# A nanobody meets a surface of helices and loops

A surface that mixes nonpolar side chains with charges and exposed backbone poses a double problem. A binder must cover the nonpolar parts while replacing the hydrogen bonds that polar groups would otherwise make with water. Here that surface belongs to an anti-sigma-factor antagonist from Conexibacter woesei, and the binder is a 125-residue nanobody.

Target sequence: MRADHGYHLFSADVRLGTGGHVVTLAGELDLAGVTALDTCIARLSPRADELVLDFGELRFIDANGLHAIASAAGRVAAGGGSLTISSPRPACRRLLDLVGFDRIVAVRP

Starting nanobody: EVQLQASGGGFVQPGGSLRLSCAASGYTTSPLIMGWFRQAPGKEREFVSAIIDVVRVATYYADSVKGRFTISRDNSKNTVYLQMNSLRAEDTATYYCAPVNRFDADTGRFRVSYWGQGTQVTVSS

Structures and outcomes are computed rather than measured, with each verdict on binding drawn from a modelled interface. Each design is built on the parent sequence, the best so far, and replaces it only by outperforming it. Numbering is sequential along each chain rather than by an antibody scheme. Residues belong to the nanobody unless marked as the target's.

## CDR2 and its neighbouring loops

The first design makes V55N in CDR2. The starting nanobody has no reliably modelled position on the target, so V55 has no known partners. The substitution is predicted to diminish binding. The placement remains uncertain, and contacts cannot explain the result, although an amide is generally costlier to bury than valine.

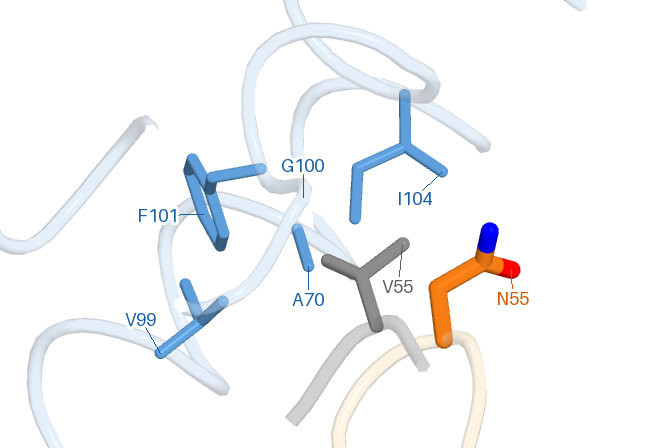
V55N near target V99, F101 and I104, with the old side chain in gray, the new one in orange and target residues in blue. Dashes in these pictures mark polar contacts in a single prediction; some don't hold up in repeat predictions, and the text doesn't count them.

I33V+R56G+N101D changes one residue in each of CDR1, CDR2 and CDR3, none with assignable contacts. This combination is also predicted to diminish binding. It removes side-chain bulk and makes the nanobody more negative, but with no dependable complex the cause stays open.

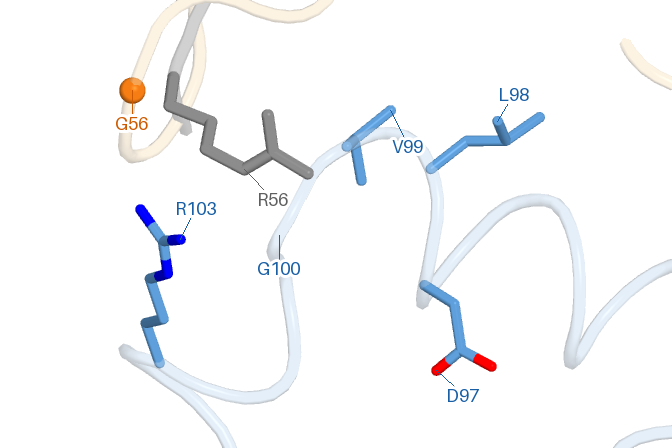
R56G with target D97, L98, V99 and G100.

V55L returns to the CDR2 valine, whose surroundings are still undefined. Leucine is predicted to boost binding, and this design becomes the parent sequence. A credible complex emerges, with L55 against target A70, V99, G100, F101 and I104. The patch is largely nonpolar, and leucine probably reaches into it better than the shorter valine or polar asparagine.

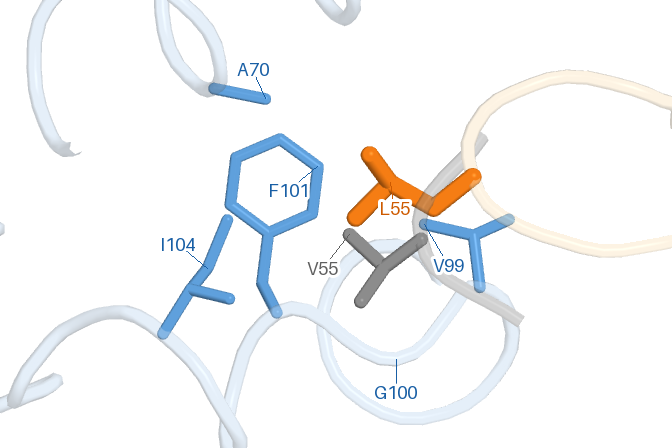
V55L with target A70, V99, G100, F101 and I104.

## Across the three binding loops

S30G+R111V alters a CDR1 serine with no persistent contact and a CDR3 arginine that only brushes target F60. The pair is predicted to boost binding greatly and is carried forward. Neither new residue holds a steady contact, although P31 now rests on target H67. Glycine may let CDR1 settle differently, but the contacts do not account for so large a gain.

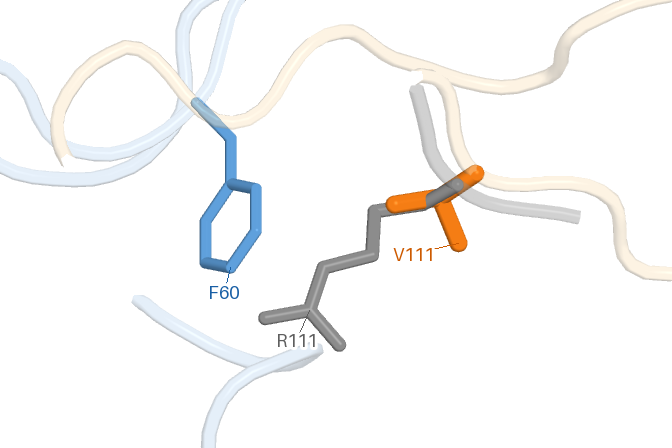
R111V beside target F60.

Next comes D53N+A58S+A105F. In CDR2, D53 has no regular partner and A58 lies against target L98 and V99. In CDR3, A105 touches target R59 and C92 and forms a backbone hydrogen bond with the former. The three are predicted to boost binding and join the parent sequence.

N53 remains unengaged, while S58 hydrogen-bonds to the backbone of target L98. F105 keeps the alanine's contacts and adds target L58 and I61, apparently taking over from F103, which leaves target I61 and C92. D106 gains a salt bridge to target R59. The ring plausibly fills a nonpolar recess, though the credit cannot be divided.

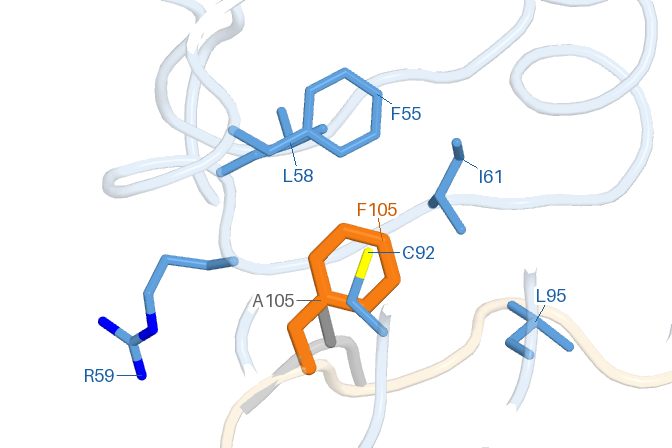
A105F among target F55, L58, R59, I61, C92 and L95.

## CDR1, CDR2 and the target helices

P31A+I52V+V100A trims three side chains. P31 in CDR1 sits on target A63 and H67, I52 in CDR2 covers target L98 and V99, and V100 in CDR3 has no lasting contact. The design is predicted to diminish binding sharply. No trustworthy complex remains, perhaps because two areas of nonpolar packing shrink at once.

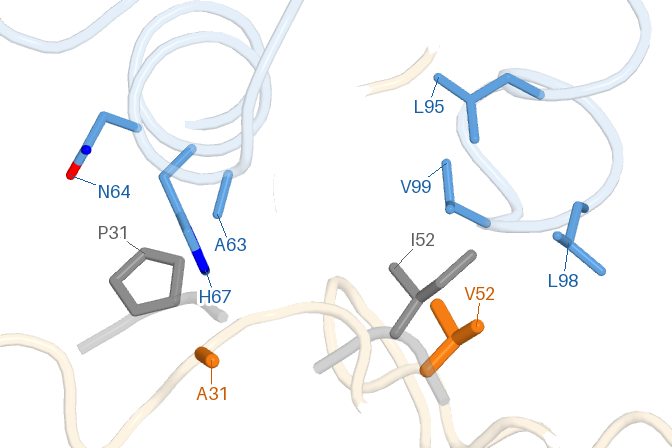
I52V and P31A with target A63, H67, L98 and V99.

P31A+I52V+R109L alters the same proline and isoleucine, with the same helical contacts, along with a CDR3 arginine that has no steady partner. Again the substitutions are predicted to diminish binding severely, and the nanobody has no reliable placement. Suspicion falls on the shared pair, without distinguishing its members.

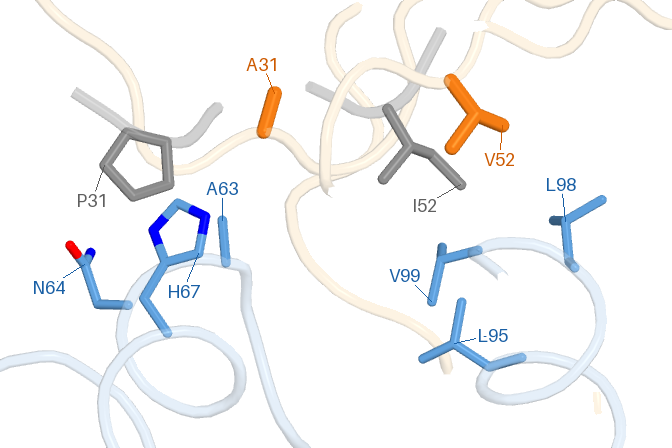
I52V and P31A near target A63, N64, H67, L95, L98 and V99.

P31A+I33G+V100A replaces the proline on target A63 and H67, a CDR1 isoleucine that also touches target A63, and the unengaged V100. This set is predicted to boost binding and becomes the parent sequence. A31 only grazes target A63, and G33 and A100 make no steady contact. However, G30 now forms a backbone hydrogen bond with target A63, and L32 meets target D62 and A63.

Smaller side chains seem to let the CDR1 backbone approach the helix, even as I52 loses target L98 and V99 and V54 loses target A63. I52V now looks the likelier cause of the two preceding losses, unless I33G is what makes P31A tolerable.

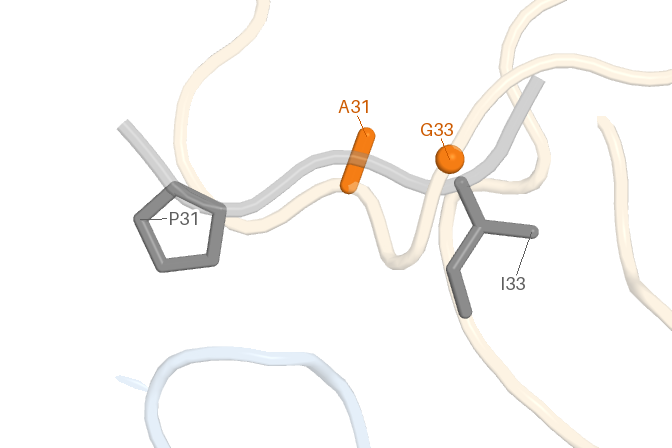
P31A and I33G, with the old binder laid onto the new pose and no target residue close enough to be drawn.

## CDR3 and the surrounding contacts

R102H+F103I+D106L falls entirely within CDR3. R102 forms a salt bridge with target E28 and touches target F60 and D62. F103 pairs its backbone with target I61 and rests on target A91 and L95, while D106 makes salt bridges to target R59 and R89. Together the substitutions are predicted to diminish binding. H102 retains only target F60, I103 only target L95, and L106 lies against both arginines without balancing their charge. The lost salt bridges and backbone bond probably outweigh a few nonpolar contacts gained nearby.

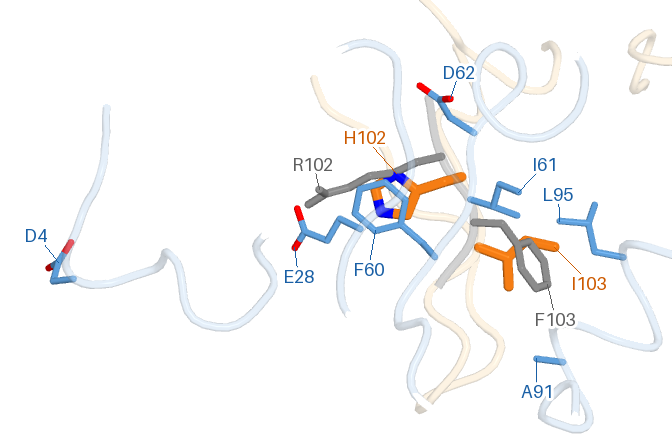
R102H and F103I with target E28, F60, I61, D62, A91 and L95.

G30S+L55V+F105L involves all three loops. G30 holds the backbone bond to target A63, L55 touches target F101 and I104, and F105 contacts target L58, R59, I61, C92 and L95. The result is predicted to diminish binding markedly. S30 loses the bond, and L32 leaves target D62 and A63. V55 actually gains a backbone bond to target V99, and L105 trades target L95 for F60. Disengagement of CDR1 is a plausible cause, though the smaller side chains may contribute.

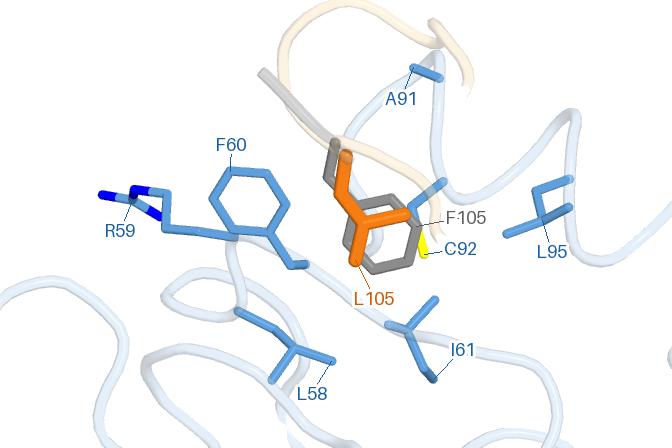
F105L with target L58, R59, F60, I61, C92 and L95.

G30V+V54A changes the glycine bonded to target A63 and a CDR2 valine nestled against target L66, H67 and V99. These substitutions are predicted to diminish binding strongly. V30 has no stable contact, A54 makes only a backbone hydrogen bond to target H67, and D104 in CDR3 loses packing against target R59. Two holds on the same helix appear to weaken together.

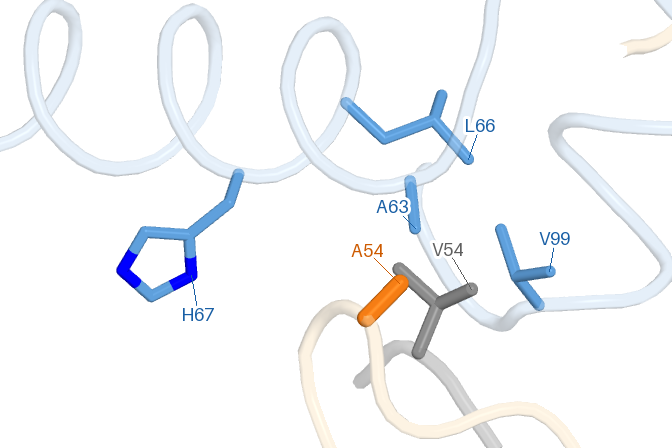
V54A with target A63, L66, H67 and V99.

In R56M+F103V+F105V, the CDR2 arginine starts out hydrogen-bonded to the backbone of target D97, while the two phenylalanines cover target A91, L95 and the groove beside target I61. The trio is predicted to diminish binding substantially. M56 exchanges its bond for contact with target V99. Both valines keep their backbone bonds, but V103 loses target A91 and V105 loses target L58, I61 and L95. The salt bridge from D104 to target R59 also disappears. Backbone pairing alone seems insufficient here.

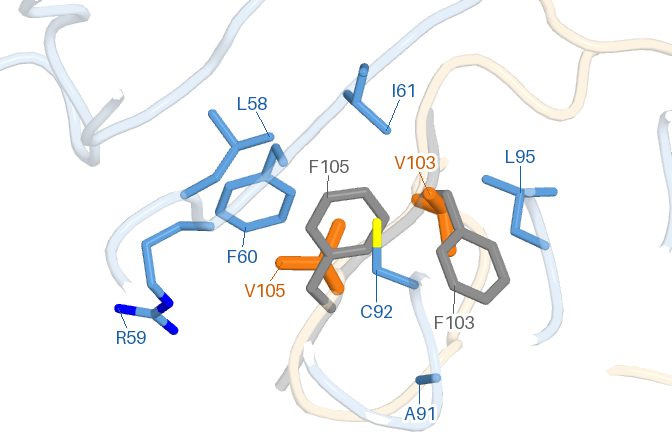
F105V and F103V with target L58, R59, I61, A91, C92 and L95.

## The CDR1 backbone and the CDR3 side chains

G30L alone tests the glycine whose backbone bonds to target A63. This one substitution is predicted to diminish binding steeply. L30 loses the bond and merely skims target A63 and N64, and new contacts from L32 to target L66 and from L55 to target G100 do not compensate. The close approach probably requires glycine's small size or its unusual backbone freedom.

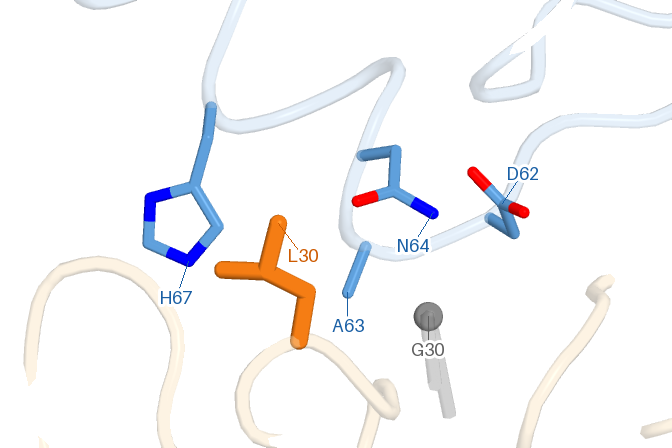
G30L with target D62, A63, N64 and H67.

S58V+F103I replaces the serine bonded to the backbone of target L98 and the phenylalanine that engages target I61, A91 and L95. The pairing is predicted to diminish binding considerably. Both new residues make only glancing contacts, and both hydrogen bonds vanish. R56 also releases target D97, and R102 loses packing against target E28 and D62. Valine has no hydroxyl to offer, and isoleucine's branching may fit poorly where a flat ring lay.

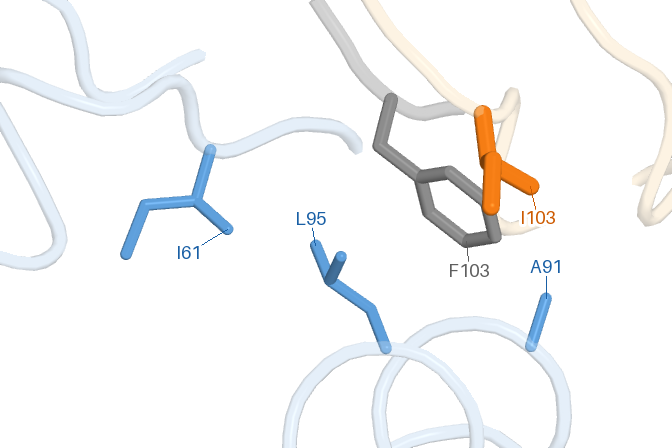
F103I with target I61, A91 and L95.

F103W+F105T+G108I alters both CDR3 rings, which flank target L95 and bond to the target's loop backbone, plus a glycine that lightly touches target A91 and R94. This design is predicted to diminish binding heavily. W103 contacts target I61 and L95, and I108 contacts target R94 and L95, but T105 only brushes target A91. Both backbone bonds are gone, and CDR1 and CDR2 lose contacts too. Added bulk apparently cannot make up for the vacated recess.

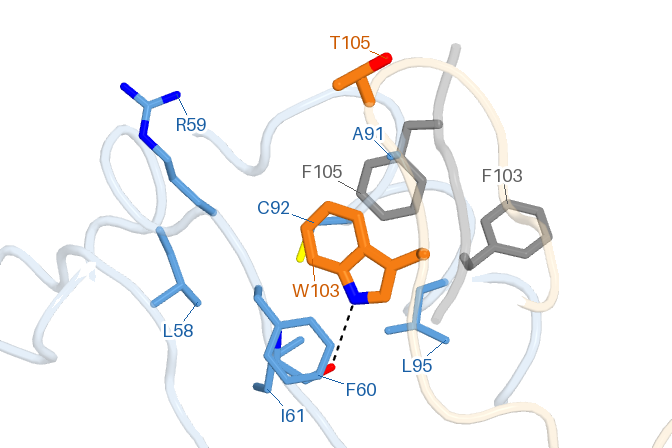
F105T and F103W near target L58, R59, I61, C92 and L95, with the old binder laid onto the new pose.

F103P+D106T changes the residue paired with the backbone of target I61 and the aspartate bridging target R59 and R89. The two are predicted to diminish binding drastically, and no dependable complex forms. Proline lacks a backbone NH and constrains the loop, while threonine carries no charge, so either could unseat CDR3.

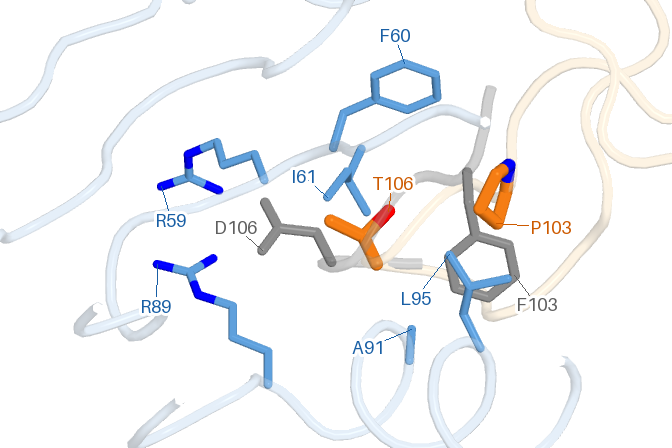
F103P and D106T with target R59, F60, I61, R89, A91 and L95.

G30V, now by itself, replaces the glycine bonded to target A63. Valine is predicted to diminish binding, though less severely than leucine. V30 loses the bond and makes just faint contact with target A63 and N64, again suggesting little tolerance for a side chain. Because G30V+V54A fares worse, the packing of V54 probably matters in its own right.

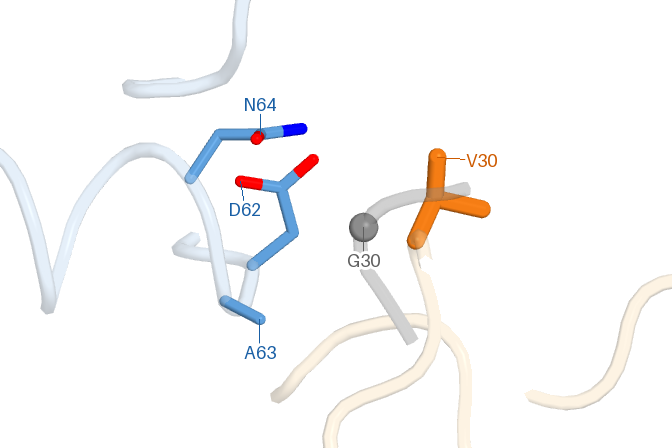
G30V with target D62, A63 and N64.

G30E+L32W+L55T changes that same bonded glycine, the CDR1 leucine on target D62 and A63, and the CDR2 leucine on target F101 and I104. The combination is predicted to diminish binding by a wide margin. W32 extends to target L66 and L95, and T55 adds hydrogen bonds to the backbone of target V99 and G100. However, E30 loses its hold, V54 leaves target H67, and R56 releases target D97. The new contacts may come at the price of a poorer overall fit.

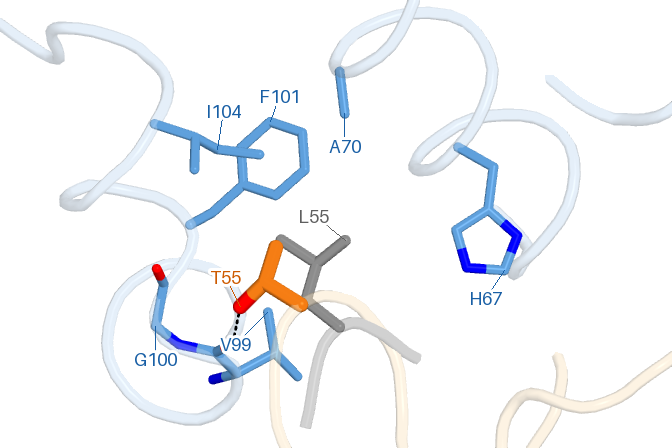
L55T with target H67, A70, V99, G100, F101 and I104.

## The whole interface

The best design is the parent sequence established by P31A+I33G+V100A, which also carries V55L, S30G+R111V and D53N+A58S+A105F. Relative to the start, these substitutions are predicted to boost binding greatly, and the interface is modelled with confidence.

Final nanobody: EVQLQASGGGFVQPGGSLRLSCAASGYTTGALGMGWFRQAPGKEREFVSAIINVLRVSTYYADSVKGRFTISRDNSKNTVYLQMNSLRAEDTATYYCAPANRFDFDTGRFVVSYWGQGTQVTVSS

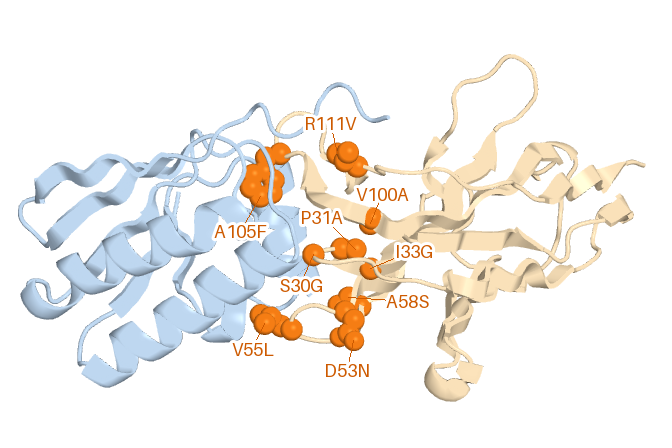
The final complex, with the target in pale blue, the binder in pale orange and side chains that differ from the start as orange spheres.

In CDR3, the predictions favor phenylalanines at 103 and 105, with their backbones paired to target I61 and R59 and their rings against the nonpolar surface around target C92 and L95. Complementary charges surround them: R102 faces target E28, D104 faces target R59, and D106 reaches both target R59 and R89.

In CDR2, they favor aliphatic V54 and L55 against the target helices, with R56 and S58 bonding to the backbone of target D97 and L98. In CDR1, they favor glycine at 30 and small residues at 31 and 33, leaving L32 to meet target D62 and A63. Only positions 30 and 55 are tested singly, so the other preferences are less certain.

The predictions argue against any side chain at 30, and against combinations that shorten I52 or V54, replace the CDR3 rings or remove the paired charges. Extra contacts seem to be of little help on this target when they cost a backbone hydrogen bond.